Biochemist: The target is a LysR family transcriptional regulator from Bacillota, possibly just one domain: MELNQLEYFRTLAQIQHFTQAAKELHITQPALSLSIAKLEDELGVSLFERQGRKVCLNRYGEIFLKRIETALIEIEKGKQELLEELNPV

The starting binder is an antibody Fv: VH: QVQLVQSGAEVRKPGASTKVSCKASGYTFTSDIMHWVRQAPGQGLEWMGIIIVSNGNTTYAQKLQGRVTMTRDTSTSTVYMELSSLRSEDTAVYYCARNPLATLFTLRYKDYWGQGTLVTVSS VL: QSVLTQPSSVSGTPGQRVTISCSGSSSIFEYYFLNWYQQLPGTAPKLLIYGDELRPSGVPDRFSGSKSGTSASLAISGLQSEDEADYYCAAIGSNGRTMVFGGGTKLTVL

A model of the two together, with the target as the first chain:
Amino acid sequence: MELNQLEYFRTLAQIQHFTQAAKELHITQPALSLSIAKLEDELGVSLFERQGRKVCLNRYGEIFLKRIETALIEIEKGKQELLEELNPV
Amino acid sequence: QVQLVQSGAEVRKPGASTKVSCKASGYTFTSDIMHWVRQAPGQGLEWMGIIIVSNGNTTYAQKLQGRVTMTRDTSTSTVYMELSSLRSEDTAVYYCARNPLATLFTLRYKDYWGQGTLVTVSS
Amino acid sequence: QSVLTQPSSVSGTPGQRVTISCSGSSSIFEYYFLNWYQQLPGTAPKLLIYGDELRPSGVPDRFSGSKSGTSASLAISGLQSEDEADYYCAAIGSNGRTMVFGGGTKLTVL
């Protein structure tokens, strides 16, 4: 599981459209689709419900996204703590 | 510098529609979720919905579903909120705002709000 | 009957520490992140805290947020007269597409 796969997952969950999410990420739609499929294969569950180009999180996707956002927030917290140490307000 | 500049105050009659604009400048317009929030006089903040600027996709507050429409025009960096079938309880200041999202690449985040647009609904 | 419950008012004296609470259902707190907003009289709201406890650029560290169980708190230390404002908690869905505000808390500084 790679950090870029998690970023792709979270962007797709937000935008809910493969082509537009890929454009935002500066990658191709097939690359995004493959990355999501590999993530789902590793987890052993689907994270999205698809209907043409529209995609929405399923229940498993909601559970996983909450945990991923929490992890990304912890990383951001660490970055802010380093910045505060270097440039005290 | 990032700015959100909204259209001017409006007076409307019950049953009419209003369309408030929010023009963005000072950043790349295509990457945001834009919120609309309103505040009736002497009342708290009420979330109305969002628009994803890159694709125009929307989510509206349930109580406003069917009366609110949000659109964008990427050529003018402008989002719009239209509220139809106006009632006196729709009298409020309407704000547009950028949604602050945590990302791996955000070191120091700051939100931005429009100045507000007063819409008065009176007979 | 707001989804998020805040006290209607709190007060404090300059230099003291005050806290403003925000409570809600377990489903909101399980799936949503908490933000806090300050609204000075006659102005647009301003983000103080996002992602439960992160401060945006330009917000001093005397403002802090925390979340535990079905309750969240905004703490303001070193209270100043300019902190007199309305404060709102807000819950934001993990995908950033849904939001709800608490009823607001009026902070009086005396």
């Amino acid at each position: 599981m790679e950090l870029n796969q998690l970023e792709y997952f979270r962007t797709l969950a937000q935008i809910q459209h493969f082509t537009q999410a890929a454009k935002e990420l500066h990658i191709t739609q097939p690359a995004l689709s493959l990355s999501i499929a590999k993530l789902e294969d590793e987890l052993g569950v689907s994270l999205f419900e698809r209907q043409g180009r529209k995609v929405c999180l399923n229940r498993y996707g909601e559970i996983f996204l909450k945990r991923i956002e929490t992890a990304l927030i912890e990383i951001e917290k660490g970055k802010q703590e380093l910045l505060e140490e270097l440039n005290p307000v | 510098q990032v700015q959100l500049v909204q259209s001017g105050a409006e007076v409307r009659k019950p049953g009419a529609s209003t369309k408030v604009s929010c023009k963005a400048s000072g950043y790349t317009f295509t990457s945001d979720i834009m919120h609309w929030v309103r505040q009736a006089p002497g009342q708290g903040l009420e979330w109305m919905g969002i628009i994803i600027v890159s694709n125009g996709n929307t989510t509206y507050a349930q109580k406003l579903q069917g009366r609110v429409t949000m659109t964008r025009d990427t050529s003018t960096s402008t989002v719009y909120m239209e509220l139809s079938s106006l009632r006196s309880e729709d009298t409020a200041v309407y704000y547009c705002a950028r949604n602050p999202l945590a990302t791996l690449f955000t070191l120091r985040y700051k939100d931005y709000w429009g100045q507000g647009t007063l819409v008065t609904v009176s007979s | 009957q707001s989804v998020l419950t805040q006290p209607s008012s709190v007060s404090g004296t300059p230099g003291q520490r005050v806290t403003i609470s925000c409570s809600g259902s377990s489903s909101i707190f399980e799936y949503y992140f908490l933000n806090w907003y300050q609204q000075l009289p006659g102005t647009a709201p301003k983000l103080l805290i996002y992602g439960d406890e992160l401060r945006p650029s330009g917000v001093p560290d005397r403002f802090s947020g925390s979340k535990s169980g079905t309750s969240a708190s905004l703490a303001i230390s070193g209270l100043q007269s300019e902190d007199e404002a309305d404060y709102y908690c807000a819950a934001i869905g993990s995908n950033g597409r849904t939001m709800v505000f608490g009823g607001g808390t009026k902070l009086t500084v005396l």

Where does it sit?

Structural biologist: On a mostly helical surface, with the heavy chain (HC) near target Glu7 to Glu24 and the light chain (LC) mainly along Leu65 to Glu84. Numbering is sequential along each chain, and residues without HC or LC are the target's. All structures and outcomes here are model predictions, untested by experiment.

Biochemist: With arginine in place of HC Ala102, is binding tighter or looser?

Structural biologist: Tighter, by prediction, so the edit stays. Arginine keeps alanine's backbone hydrogen bond to Arg10 and adds salt bridges to Glu69 and Glu76, which probably outweigh the like charge of Arg10 nearby. LC Tyr50 also gains a hydrogen bond to Glu76.

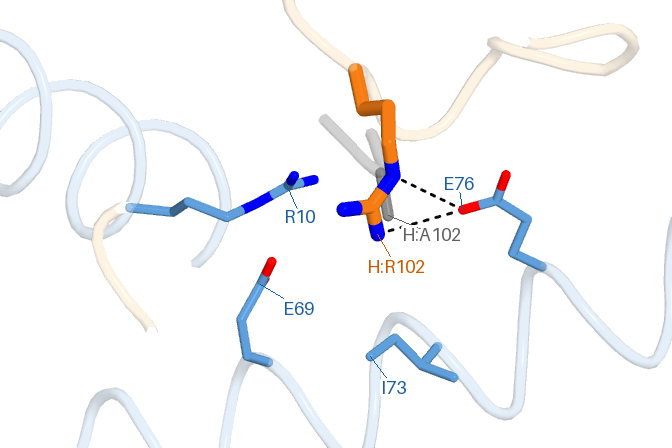
Arginine in place of HC Ala102 near Arg10, Glu69 and Glu76, with the old side chain gray, the new orange and target residues blue. These views use one predicted model apiece and draw its polar contacts as dashes; the text goes by what most predictions agree on, which may be fewer bonds.

Biochemist: Does tryptophan in place of LC Tyr31 reduce affinity?

Structural biologist: No, it raises predicted affinity and is carried forward. Tyrosine only grazes Lys66, whereas the larger ring rests against both Ile63 and Lys66, plausibly burying more nonpolar surface.

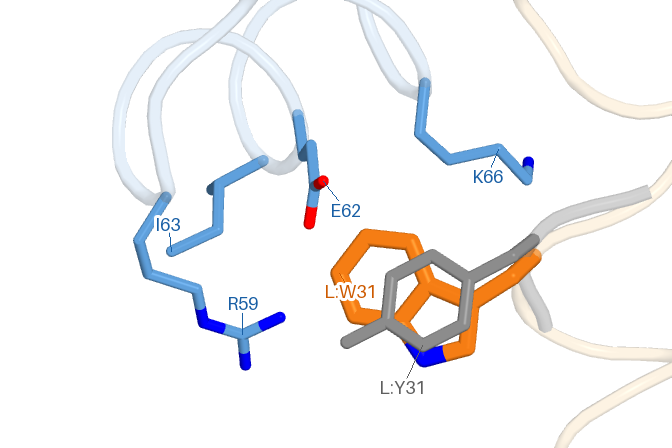
Tryptophan in place of LC Tyr31, beside Ile63 and Lys66.

Biochemist: Could glycine in place of HC Ser31, aspartate in place of HC Asn55 and glycine in place of LC Arg97 tighten the hold?

Structural biologist: No, the predicted hold is far looser, with no reliable pose. The original residues respectively hydrogen-bond to Glu24, contact Gln20 and hydrogen-bond to the Gln14 backbone. Any of these edits could be responsible.

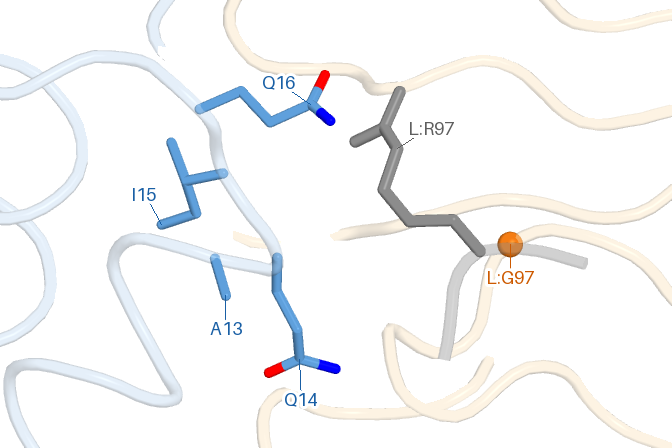
Glycine in place of LC Arg97, near Gln14 and Gln16.

Biochemist: Could lysine in place of HC Leu101, serine in place of LC Gly93 and alanine in place of LC Ser94 cost some grip?

Structural biologist: No, the modelled grip tightens, and all three stay. Leucine hardly reaches the target, while lysine lies against Thr11 and hydrogen-bonds to it. LC position 93 still makes no steady contact, and 94 still touches Leu65. Elsewhere, LC Asn95 gains a backbone hydrogen bond to Gln14, and HC Arg102 loses its Glu69 bridge. No edit can take sole credit.

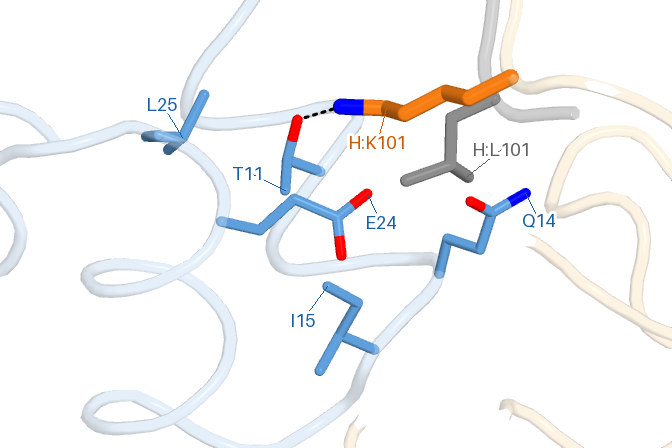
Lysine in place of HC Leu101, near Thr11, Gln14 and Glu24.

Biochemist: What do alanine in place of HC Thr106, leucine in place of LC Tyr50 and phenylalanine in place of LC Asn95 do to affinity?

Structural biologist: They greatly reduce predicted affinity, leaving no dependable pose. The threonine only brushes Lys79, but the tyrosine hydrogen-bonds to Glu76 and Gln80, which leucine's side chain cannot do. The asparagine's link to Gln14 may suffer too.

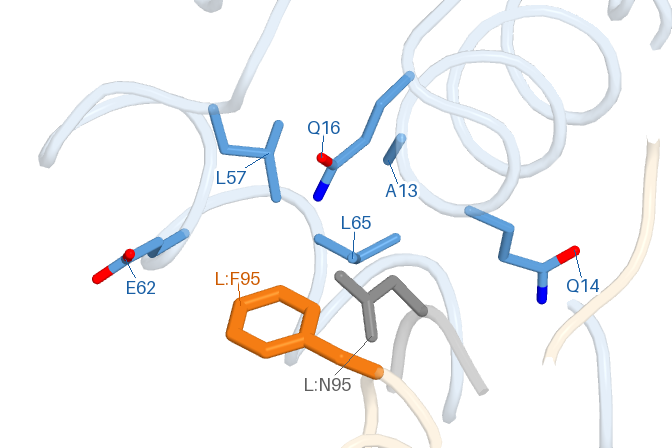
Phenylalanine in place of LC Asn95, near Gln14, Leu57 and Leu65.

Biochemist: Is asparagine in place of HC Thr103 tighter or looser than the best design so far?

Structural biologist: Neither; predicted binding is about the same, so threonine stays. Both small polar residues merely skim Glu7 and Arg10.

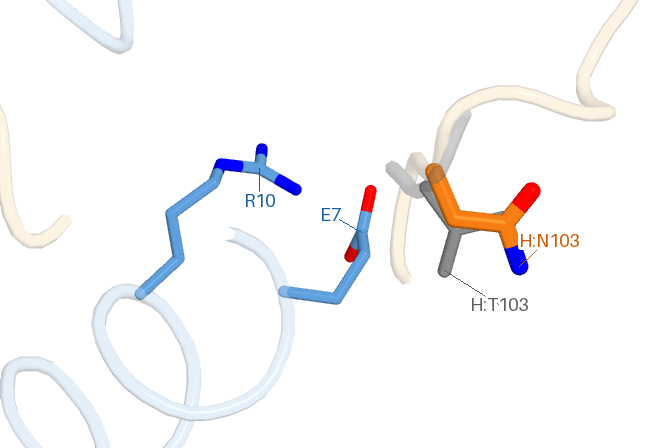
Asparagine in place of HC Thr103, beside Glu7 and Arg10.

Biochemist: Does tyrosine in place of LC Asn95, alone, reduce affinity?

Structural biologist: Yes, predicted affinity falls sharply. The ring reaches Leu57 and Leu65 and hydrogen-bonds to Glu62, but the backbone bond to Gln14 disappears. Bulk here may unseat the loop, which would also fit the design containing phenylalanine.

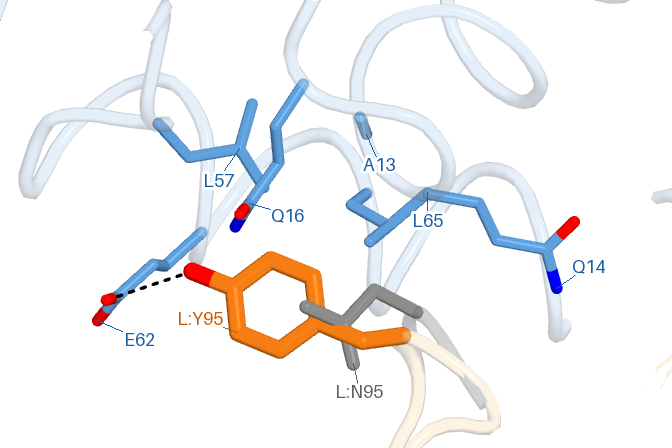
Tyrosine in place of LC Asn95, near Gln14, Leu57, Glu62 and Leu65.

Biochemist: Could proline in place of LC Gly51 give a tighter hold?

Structural biologist: No, a looser one is predicted. Proline meets Ile73 more fully than glycine, but neighboring LC Tyr50 loses its packing and hydrogen bond with Glu76. The rigid backbone may displace that tyrosine.

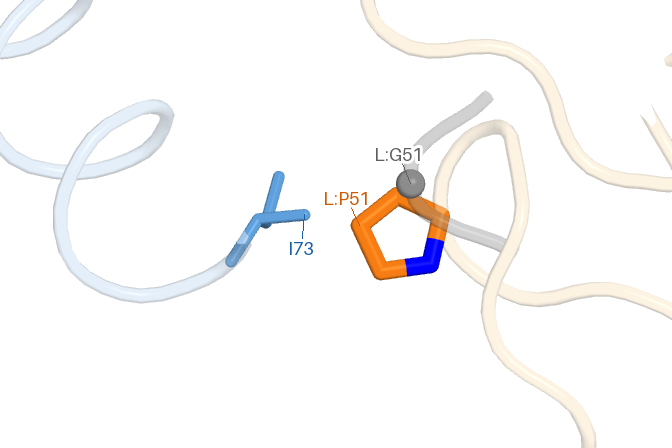
Proline in place of LC Gly51, beside Ile73.

Biochemist: Could arginine in place of HC Leu104 cost some grip?

Structural biologist: No, the modelled grip stays about level, and leucine is retained. Both contact Leu3 and Glu7 and make backbone hydrogen bonds to Glu7 and Lys79. Arginine trades packing on Leu72 for a salt bridge to Glu7, apparently an even exchange.

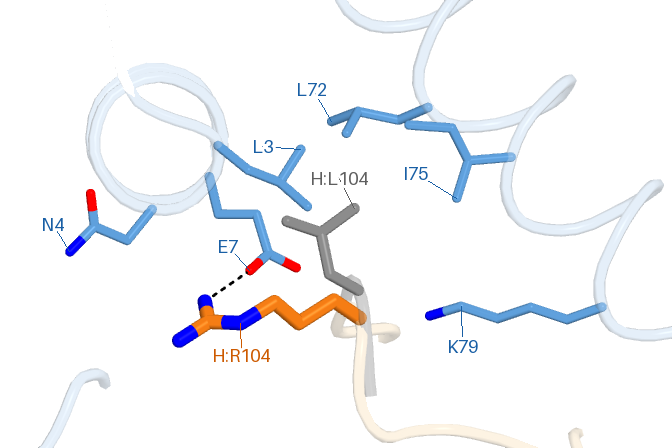
Arginine in place of HC Leu104, near Leu3, Glu7, Leu72 and Lys79.

Biochemist: What about tryptophan in place of LC Tyr50, phenylalanine in place of LC Gly96 and histidine in place of LC Arg97?

Structural biologist: They reduce predicted affinity. Phenylalanine adds packing on Gln14, and histidine preserves the bond to its backbone, but tryptophan loses tyrosine's hydrogen bonds to Glu76 and Gln80. HC Lys101's bond to Thr11 and HC Arg102's bridge to Glu76 also go. The polar losses may outweigh the added packing.

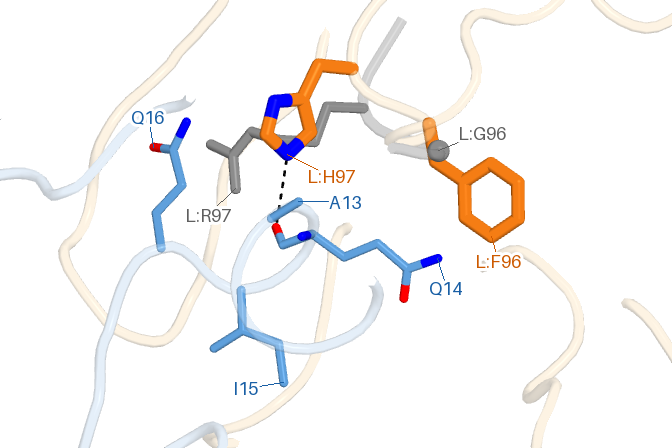
Phenylalanine in place of LC Gly96 and histidine in place of LC Arg97, near Gln14 and Gln16.

Biochemist: With arginine in place of HC Asn55, lysine in place of HC Arg102 and valine in place of HC Thr103, is binding tighter or looser?

Structural biologist: Looser, by prediction. The new arginine adds contact with His17, and valine remains peripheral. Lysine, though positive, keeps neither the Glu76 bridge nor the backbone bond to Arg10. Charge alone may not suffice there, but the edit isn't isolated.

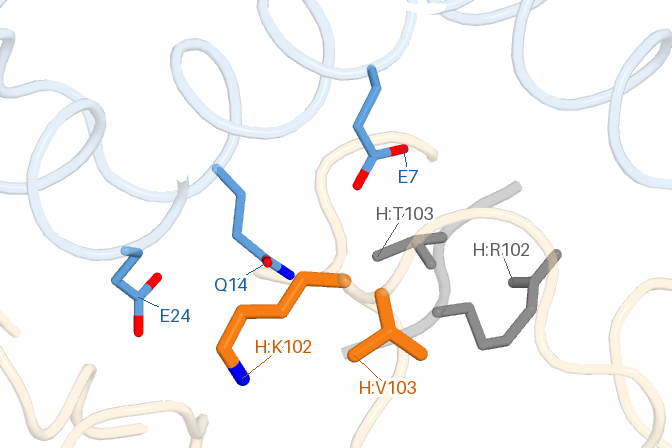
Lysine in place of HC Arg102 and valine in place of HC Thr103, near Glu7 and Gln14.

Biochemist: Do lysine in place of HC Ser31, tyrosine in place of HC Ser54 and lysine in place of LC Leu54 reduce affinity?

Structural biologist: Yes, predicted affinity drops steeply, and the pose becomes uncertain. Both serines make only glancing contact, while the leucine lies against Ile73, Glu76 and Lys77. Putting a positive charge beside Ile73 and Lys77 is one possible cause.

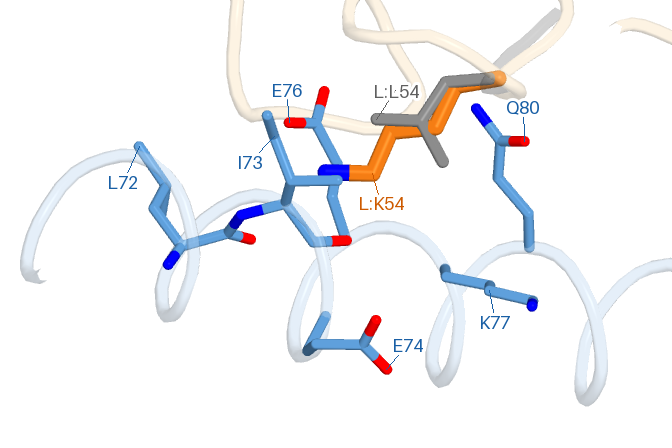
Lysine in place of LC Leu54, near Ile73, Glu76 and Lys77.

Biochemist: Could leucine in place of LC Tyr32, methionine in place of LC Phe33 and glutamine in place of LC Gly51 tighten the hold?

Structural biologist: No, the predicted hold is much looser, without a trustworthy pose. The tyrosine and glycine scarcely touch the target, but the phenylalanine covers Lys66, Glu69, Thr70 and Ile73. Losing that ring could matter, as could crowding at LC position 51.

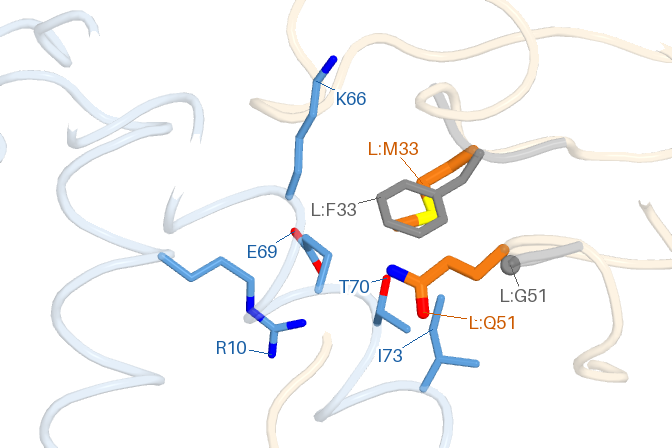
Methionine in place of LC Phe33 and glutamine in place of LC Gly51, near Lys66, Glu69, Thr70 and Ile73.

Biochemist: Could histidine in place of HC Ile52, tyrosine in place of HC Leu104 and arginine in place of LC Tyr50 cost some grip?

Structural biologist: Yes, the modelled grip loosens greatly. Histidine gains packing on Ile15, while the new tyrosine keeps leucine's packing but loses the backbone bond to Glu7. Arginine forms a salt bridge to Glu76 yet gives up the ring's packing and the Gln80 bond. The blame cannot be divided.

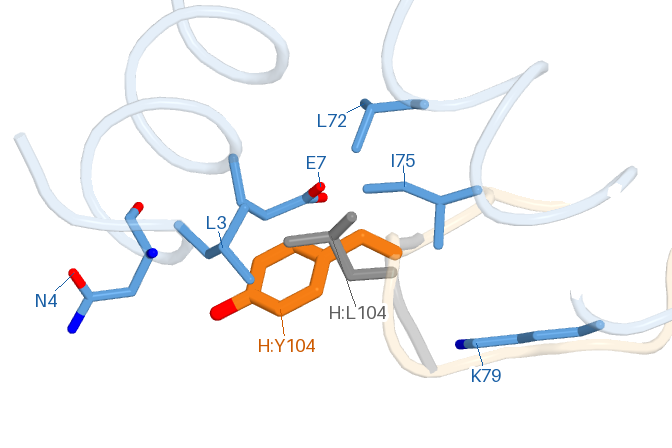
Tyrosine in place of HC Leu104, near Leu3, Glu7, Leu72 and Lys79.

Biochemist: What does tryptophan in place of LC Phe33 do to affinity?

Structural biologist: It greatly reduces predicted affinity. Tryptophan touches the same residues as phenylalanine, although LC Glu30 loses a backbone hydrogen bond to Lys66. The contacts don't explain so large a drop.

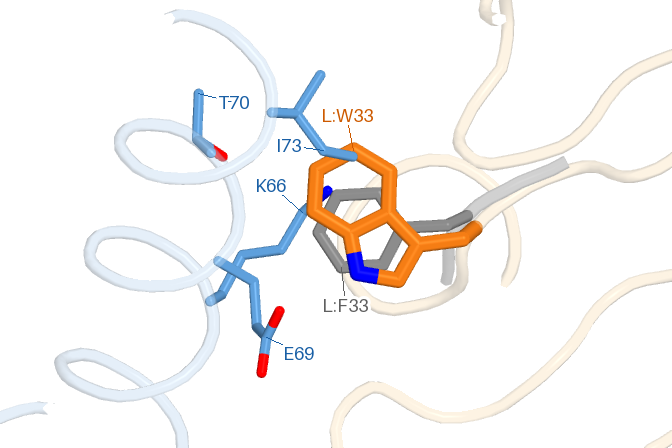
Tryptophan in place of LC Phe33, against Lys66, Glu69, Thr70 and Ile73.

Biochemist: With glutamate in place of HC Leu104, glutamine in place of HC Thr106 and glycine in place of LC Arg97, is binding tighter or looser?

Structural biologist: Far looser, by prediction. None of the new residues makes steady contact, so leucine's packing and arginine's bond to Gln14 vanish. Glutamate may be repelled by Glu7, though the other edits could contribute.

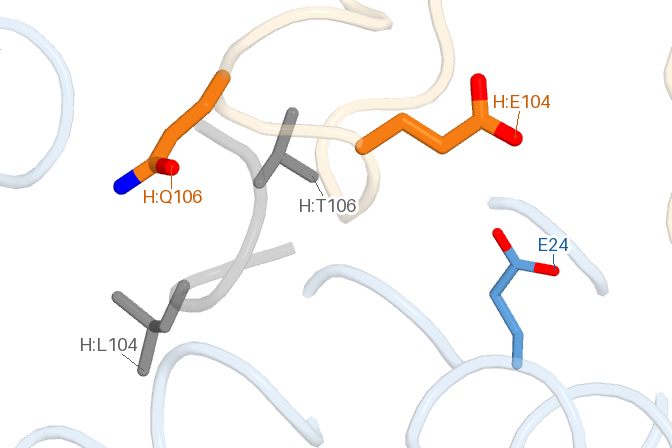
Glutamate in place of HC Leu104 and glutamine in place of HC Thr106, with Glu24 drawn.

Biochemist: Which design is best overall?

Structural biologist: The one carrying HC Lys101 and Arg102 with LC Trp31, Ser93 and Ala94. It is predicted to bind far better than the start, with a confidently modelled interface: VH: QVQLVQSGAEVRKPGASTKVSCKASGYTFTSDIMHWVRQAPGQGLEWMGIIIVSNGNTTYAQKLQGRVTMTRDTSTSTVYMELSSLRSEDTAVYYCARNPKRTLFTLRYKDYWGQGTLVTVSS VL: QSVLTQPSSVSGTPGQRVTISCSGSSSIFEWYFLNWYQQLPGTAPKLLIYGDELRPSGVPDRFSGSKSGTSASLAISGLQSEDEADYYCAAISANGRTMVFGGGTKLTVL

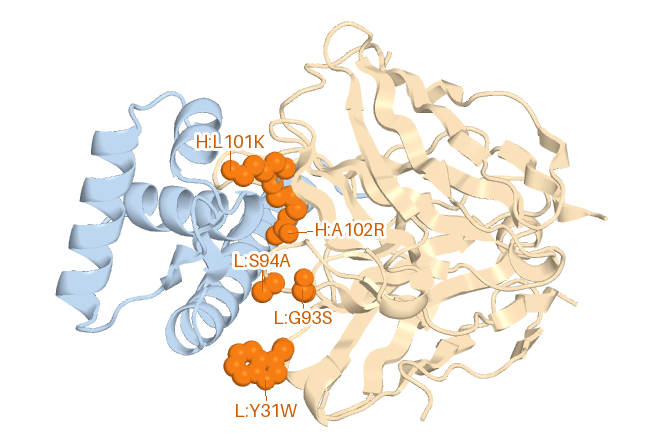
The whole final complex, target pale blue and binder pale orange, with side chains that differ from the start as orange spheres.

Biochemist: So what does this target want?

Structural biologist: The predictions favor arginine at HC 102 reaching Glu76, tryptophan at LC 31 over Ile63 and Lys66, and phenylalanine at LC 33 along that helix. HC 104 accepts leucine or arginine beside Leu3 and Glu7. Less certainly, since the edits come in groups, they favor lysine at HC 101 for Thr11, tyrosine at LC 50 for Glu76 and Gln80, leucine at LC 54 on Ile73, and arginine at LC 97 for Gln14.

They disfavor aromatic bulk at LC 95, proline at LC 51, tryptophan at LC 33 and, tentatively, an acid at HC 104. Extra packing tends not to pay here when it costs existing hydrogen bonds.